# Substitutions in a minibinder against a Spiroplasma FeoA-like protein

The binder covered a target surface made of exposed strands and a neighboring helical patch, where hydrophobic side chains lay among charged ones. The target was the ferrous iron transporter FeoA-like domain-containing protein from Spiroplasma, possibly just one domain of it. All structures and binding effects described here were computed, and none was measured.

Target sequence: MLGKEYCGKKVTVVRINPLIENEFLHKIHQIGIYPQQEIEVIKYQNKILHIKVNNIEYAINIDQAKYIEVRYVVS

Starting binder, 80 residues: QSDKIRILLFEDEKKKKPRFFMAEYDKKKKIYEIEYKDKNGKYRIIRKRASKKEFAKASKKIAEENGFEWYDSIDDFINN

Co-folded model of the target and the binder:
Amino acid sequence: MLGKEYCGKKVTVVRINPLIENEFLHKIHQIGIYPQQEIEVIKYQNKILHIKVNNIEYAINIDQAKYIEVRYVVS
Amino acid sequence: QSDKIRILLFEDEKKKKPRFFMAEYDKKKKIYEIEYKDKNGKYRIIRKRASKKEFAKASKKIAEENGFEWYDSIDDFINN
Repeated sequence: MLGKEYCGKKVTVVRINPLIENEFLHKIHQIGIYPQQEIEVIKYQNKILHIKVNNIEYAINIDQAKYIEVRYVVS
Repeated sequence: QSDKIRILLFEDEKKKKPRFFMAEYDKKKKIYEIEYKDKNGKYRIIRKRASKKEFAKASKKIAEENGFEWYDSIDDFINN
């Protein structure tokens, strides 16, 4: 699940957990988070995860990141 | 570095209809846009010409007034 353990790494979205609330799903899709999308996890600081999606940096609160299932990018 | 600063906050999922807060600052145009559902579930959008400092202050004020938690780490992200 997307979270602080991936700081300094790139991950790929595997799937979005179907228990996610629809309005959240629409928002994360809007910022480009969907299956196969790469996310660079920059850092975590006091409940806020800093990520990069399509070269755009976001600060998101960590509580909803758990619905985003990811794996490490494998070369 | 990105030309824009973007903050996305979600309300506690334990609420029946959790809300979002999204704030964006365009560093080149010096315009911010703050988008959120207020406490009554009504969609709000605010767009204004401002400095980055004014953006941070307005974002925090609006977020806290509408029940979103604002952490010092968000301010650090903005001022990076």

Initially, the binder's first strand paired with the backbone of target A59, its second strand faced target E23 and K27, and its last helix lay near target Q45 and I48. Each trial altered the template, meaning the best binder up to that point, and was compared with it.

## Trial 1: L8F and Y71D

Binder L8, in the first strand, shared backbone hydrogen bonds with target A59 and touched I60. Binder Y71, in a loop, rested against target K47 and I48. Relative to the template, L8F with Y71D was predicted to be worse.

F8 reached target F24 and K27, while D71 traded its contacts for a hydrogen bond to target N46. Binder S73 and D76 each lost a hydrogen bond, suggesting that removing the tyrosine ring unsettled the last helix.

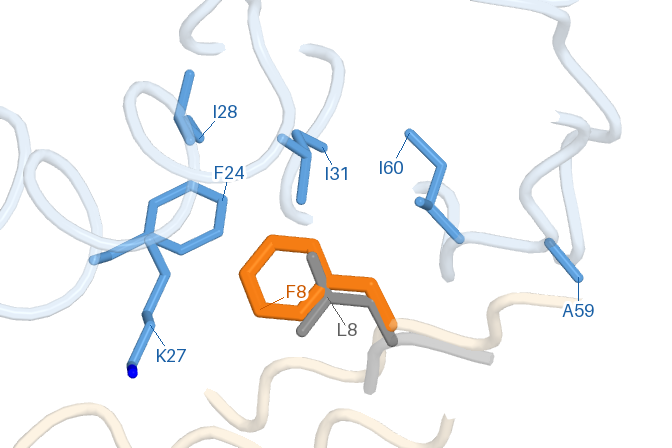
L8F beside target F24, K27 and I60, with the old side chain gray, the new one orange and target residues blue. Each close-up shows one of several predicted models, with close polar atoms joined by dashes; only those that persist from model to model count as bonds in the text.

## Trial 2: L8P and F77Q

Binder L8 paired with target A59, and F77, in the last helix, lay against target H50, E57, Y58 and A59. The L8P/F77Q variant was classed as strongly affinity-lowering in the prediction.

No reliable bound arrangement emerged. Proline lacks the backbone NH used in strand pairing, and glutamine replaces a broad hydrophobic ring with a polar group, so either could have been responsible.

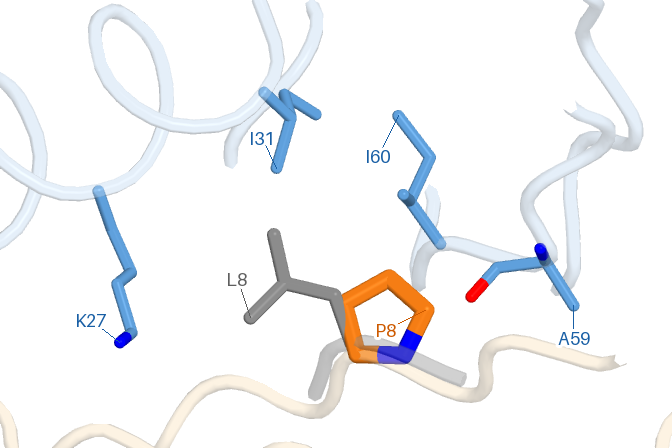
L8P laid onto the template's pose, near target A59 and I60.

## Trial 3: F10Y and I74L

Binder F10 touched target F24, K27 and Q64 and hydrogen-bonded to N61 through its backbone. Binder I74 met target I48. As for the F10Y/I74L variant, it was predicted to bind better, and it became the template.

Y10 exchanged target K27 for E21, whose carboxylate may suit a hydroxyl-bearing ring, and L74 still met target I48. Binder E13 lost its bonds to target K66 and Y67. Neither substitution could be credited alone.

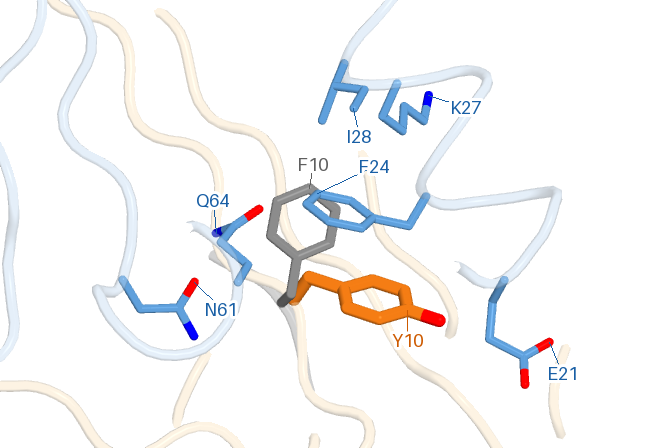
F10Y among target E21, F24, K27 and Q64.

## Trial 4: P18G and S73A

Binder P18, in a loop, leaned on target E21. Binder S73, in the last helix, hydrogen-bonded to the backbone of target Q45 and N46. Applied to the template, P18G and S73A were predicted to disfavor binding.

G18 only grazed the target. A73 still touched target Q45 and I48 but had no hydroxyl to make those hydrogen bonds, a plausible source of the loss.

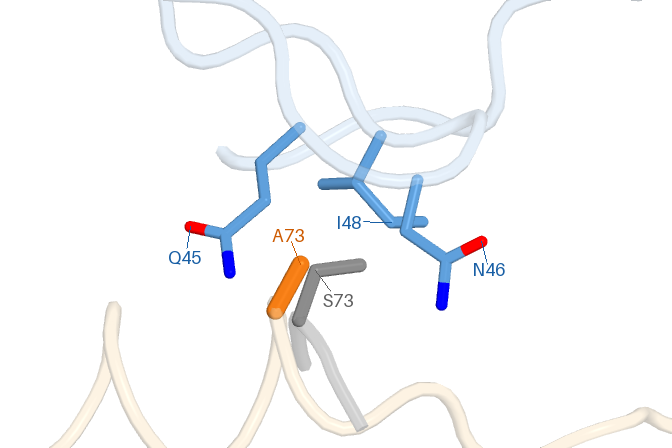
S73A beside target Q45, N46 and I48.

## Trial 5: I7L, Y10F and Y71D

Binder I7 brushed target A59, Y10 touched target E21, F24 and Q64, and Y71 covered target K47 and I48. Following I7L, Y10F and Y71D, the binder was expected to bind far less tightly.

L7 remained marginal, F10 returned to target K27, and D71 touched only target N46. As in trial 1, binder S73 lost its hold on target N46 and I48, which cast suspicion on the shared Y71D.

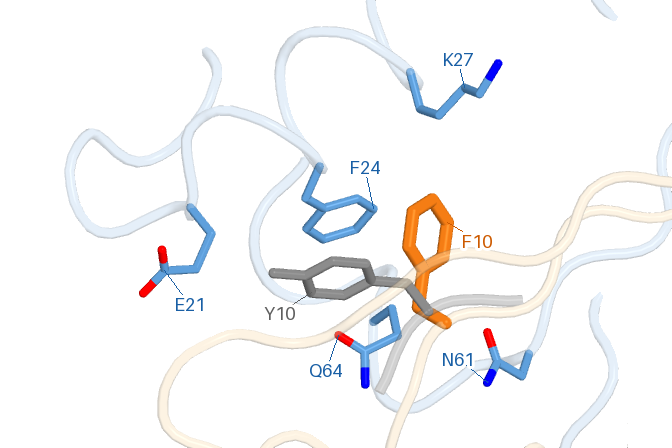
Y10F near target E21, F24, K27 and Q64.

## Trial 6: Y10F and S73N

Binder Y10 lay by target E21, F24 and Q64, and S73 bonded to the backbone of target Q45 and N46. Set against the template, Y10F with S73N was computed to be about equivalent, and was not kept.

F10 left target E21 for I28, and N73 retained the bond to target Q45. Binder K4 gained backbone pairing with target E57. Asparagine apparently could do part of serine's job, and Y10F alone seemed unlikely to explain trial 5.

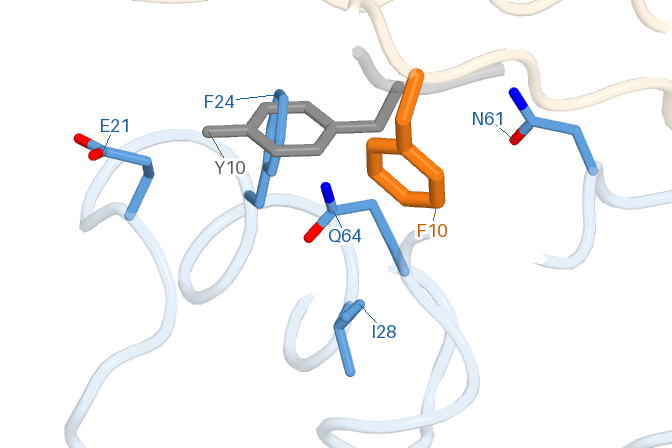
Y10F near target E21, F24, I28 and Q64.

## Trial 7: I5F and D12P

Binder I5, in the first strand, had no lasting target contact, and D12, in the following loop, hydrogen-bonded to target Y67. The prediction marked I5F/D12P as affinity-enhancing, and it became the template.

F5 skimmed target I56 and E57, P12 skimmed target E21 and Q64, and binder Y10 gained a hydrogen bond to target E21. Proline may have stiffened the loop and helped position that tyrosine.

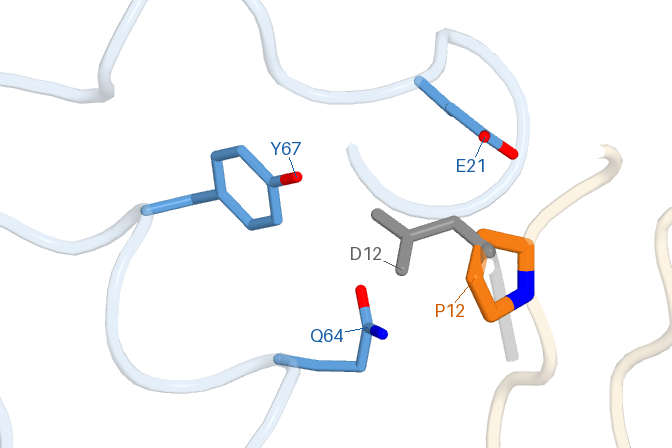
D12P with target E21, Q64 and Y67.

## Trial 8: K16G, I46V and K52L

Binder K16 in a loop, I46 in the fourth strand and K52 in the first helix made no persistent contact with the target. With K16G, I46V and K52L, the binder was predicted to bind better, and all three were carried forward.

The new residues also stayed off the target, and binder E13 drew near the like-charged target E21. The contacts did not explain the gain.

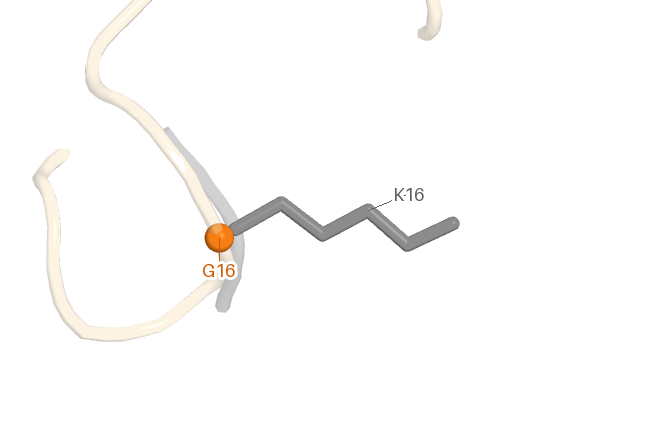
K16G, with no target residue close enough to be drawn.

## Trial 9: K4I, R6F and S73F

Binder K4 grazed target I56 and E57. Binder R6 paired with the backbone of target E57 and A59 and hydrogen-bonded to Y58, while S73 bonded to target Q45 and N46. In the model, K4I, R6F and S73F together strongly disfavored binding.

The binder could not be placed with confidence. Two hydrogen-bonding side chains had become bulky rings, which may have cost polar contacts and crowded the interface.

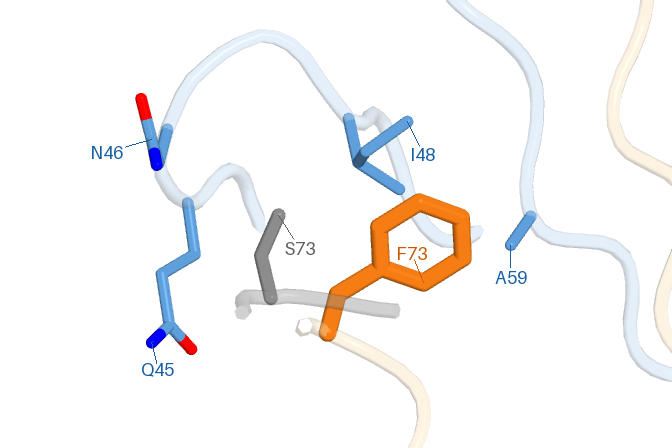
S73F laid onto the template's pose, near target Q45, N46 and I48.

## Trial 10: P18G and F20N

Binder P18 now only brushed target E21 and E23, and F20, in the second strand, lay against target E23 and K27. After P18G and F20N, the binder was expected to bind more tightly, and this became the template.

G18 stayed peripheral. N20 hydrogen-bonded to the backbone of target E23 and still touched K27. Binder L8 gained target F24 and I60, and M22 gained target K27. A small amide probably suited this charged helix face and let neighbors settle closer. P18G had also appeared in trial 4, so it was no guarantee of improvement.

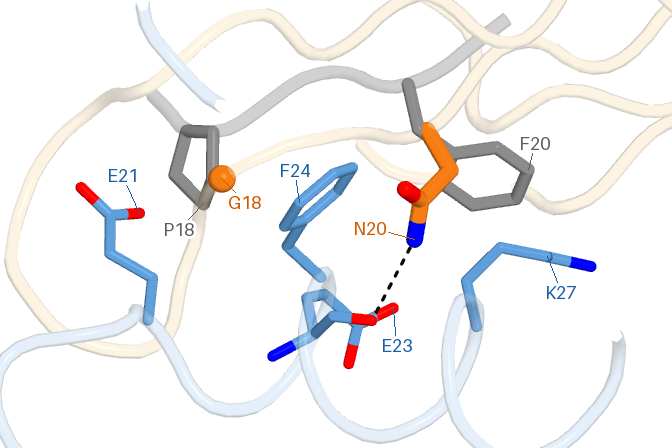
F20N and P18G beside target E21, E23, F24 and K27.

## Trial 11: R6E and E13D

Binder R6 touched target I56 and Y58, hydrogen-bonding to the latter, and E13, in a loop, grazed target E21. Compared with the template, R6E with E13D was predicted to be far worse.

E6 kept the strand pairing but lost target I56 and the bond to Y58, while D13 made a backbone hydrogen bond with target E21. Binder E35 lost its salt bridge to target K27. The shorter, oppositely charged residue at position 6 was the likelier cause.

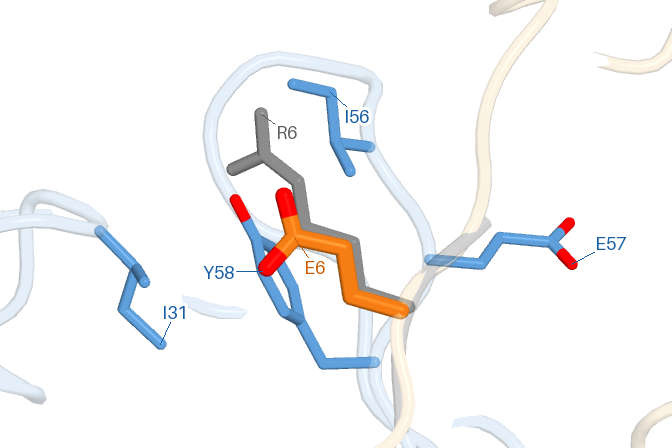
R6E beside target I56, E57 and Y58.

## Trial 12: K14Y and Y71H

Binder K14, in a loop, had no regular target partner, and Y71 rested on target K47 and I48. The K14Y/Y71H variant was rated affinity-preserving in the prediction, and the template stayed.

Y14 remained off the target, and H71 kept both of tyrosine's contacts. Unlike aspartate, histidine offers an aromatic face, which may be what this spot needed.

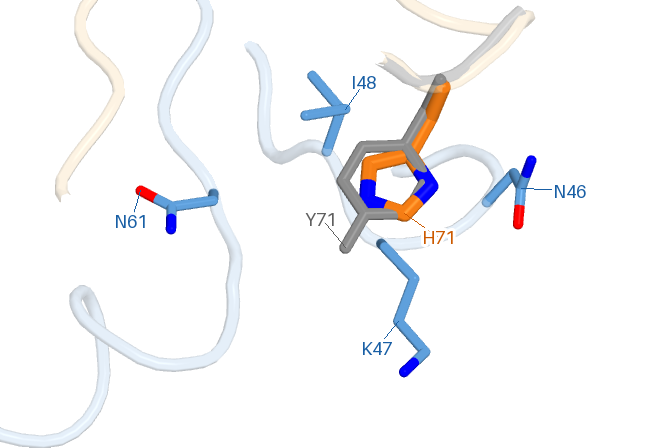
Y71H beside target N46, K47 and I48.

## Trial 13: L74F and N80E

Binder L74 met target I48, and the terminal N80 brushed target K43. The L74F/N80E variant, for its part, was predicted to bind worse.

F74 additionally reached target A59, and E80 skimmed target H50. However, hydrogen bonds from binder Y10 to target N61 and from binder D72 to target N46 disappeared. The larger ring may have wedged the partners slightly apart.

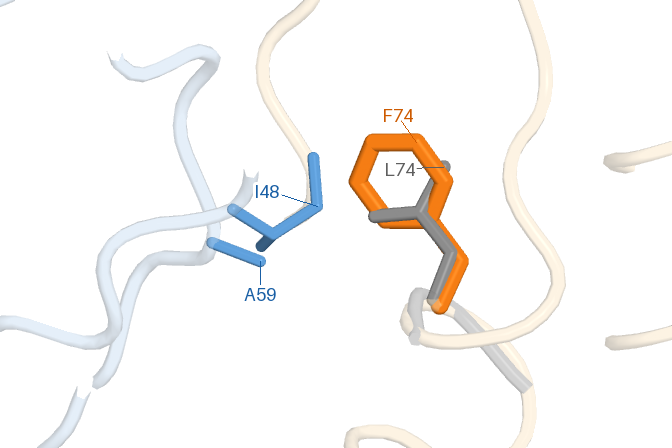
L74F beside target I48 and A59.

## Trial 14: R6E and L8W

Binder R6 engaged target I56 and Y58, and L8 nestled among target F24, K27 and I60. Introduced into the template, R6E and L8W were predicted to disfavor binding heavily.

W8 added target I28 and I31, and E6 formed a salt bridge with target K27. Yet the bond to target Y58 vanished, and binder N20 and E35 lost target K27. The resemblance to trial 11 pointed toward R6E, leaving tryptophan's own effect uncertain.

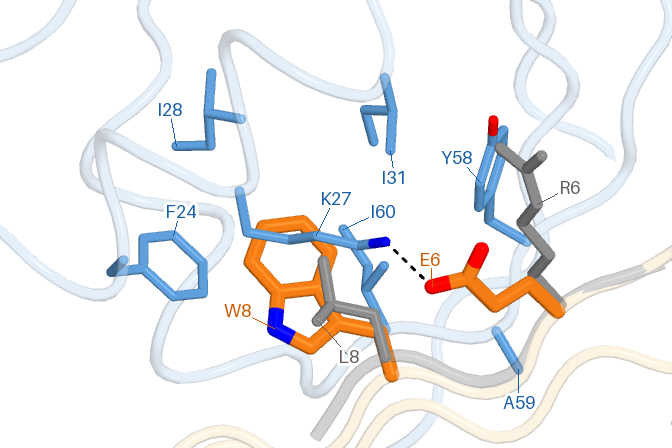
L8W and R6E near target F24, K27, I28, I31 and Y58.

## Trial 15: K4F and L8E

Binder K4 lay at the fringe of target I56 and E57, and L8 touched target F24, K27 and I60. Following K4F and L8E, the binder was expected to hold the target much less tightly.

F4 extended the strand pairing to target N55, but E8 lost target I60, and binder R6 lost its bond to target Y58. Placing a carboxylate in a largely hydrophobic hollow probably cost more than the extra pairing returned.

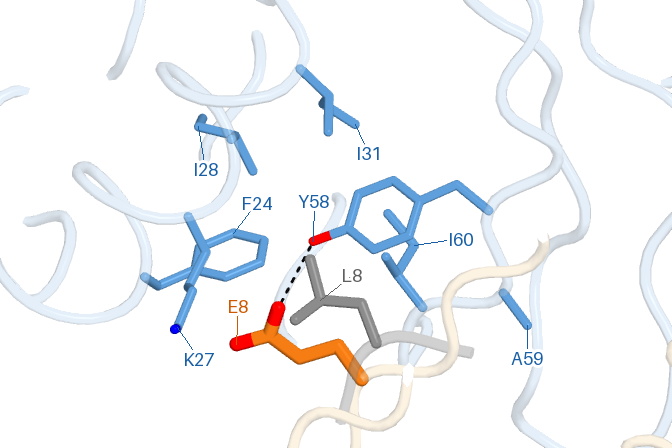
L8E among target F24, K27, Y58 and I60.

## Trial 16: N20R, Y71N and F77L

Binder N20 bonded to target E23, Y71 covered target K47 and I48, and F77 spanned target H50, E57, Y58 and A59. Against the template, N20R, Y71N and F77L were computed to be far worse.

No trustworthy complex resulted. Two aromatic contacts were removed at once, and arginine may have been repelled by target K27, but these effects could not be separated.

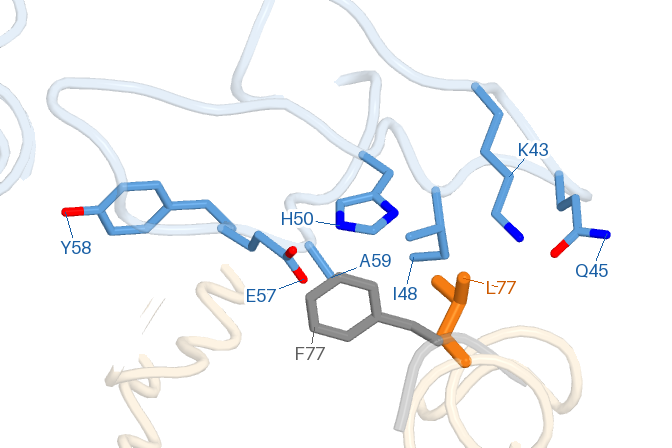
F77L laid onto the template's pose, near target H50, E57, Y58 and A59.

## Trial 17: Y10F and N20F

Binder Y10 hydrogen-bonded to target E21, and N20 to the backbone of target E23. The Y10F/N20F variant was classed as affinity-lowering in the prediction.

Both rings touched target K27, but neither could supply those hydrogen bonds. Binder L8 lost target F24, and M22 lost target K27. This partly reversed trial 10 and suggested that polar tips suited the acidic rim.

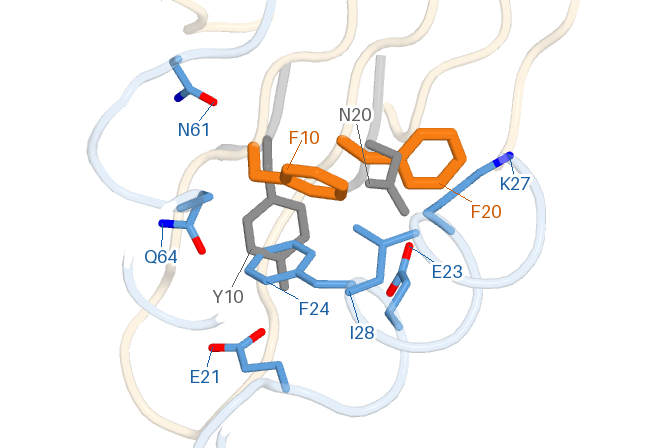
Y10F and N20F near target E21, E23, F24 and K27.

## The resulting binder

The best design was the template from trial 10, carrying I5F, F10Y, D12P, K16G, P18G, F20N, I46V, K52L and I74L. It was predicted to bind far better than the starting binder, with a confidently modelled interface.

Final sequence: QSDKFRILLYEPEKKGKGRNFMAEYDKKKKIYEIEYKDKNGKYRIVRKRASLKEFAKASKKIAEENGFEWYDSLDDFINN

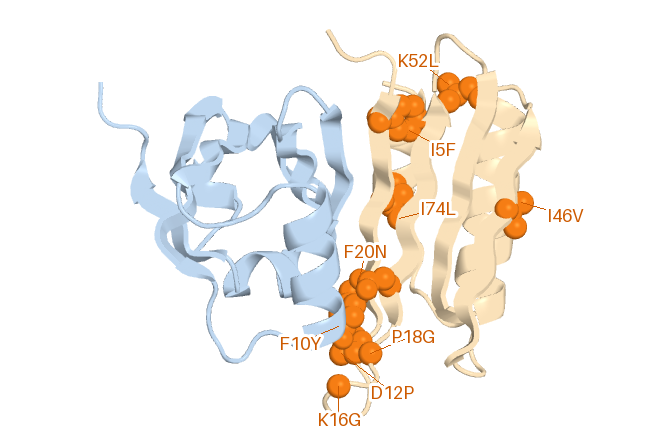
The final complex, with the target pale blue, the binder pale orange and side chains that differ from the start as orange spheres.

## What the target wants from a binder

Because substitutions always came in groups, these preferences remained inferences. The predictions favored a first strand paired with target E57 and A59, carrying arginine at binder position 6 against target Y58 and leucine at 8 beside target F24 and I60. Position 10 suited an aromatic ring, with tyrosine able to bond to target E21, and position 20 suited a small amide reaching target E23. Binder E35 and K37 supplied complementary charges for target K27 and E23.

Around target Q45, I48 and H50, the predictions favored tyrosine or histidine at binder position 71, a small hydrogen-bonding residue at 73, an aliphatic one at 74 and phenylalanine at 77. They disfavored variants with acidic residues at 6, 8 or 71, proline at 8, phenylalanine at 73 or 74, or no ring at 77. Extra contacts from larger side chains did not improve predicted binding where established hydrogen bonds were lost alongside them.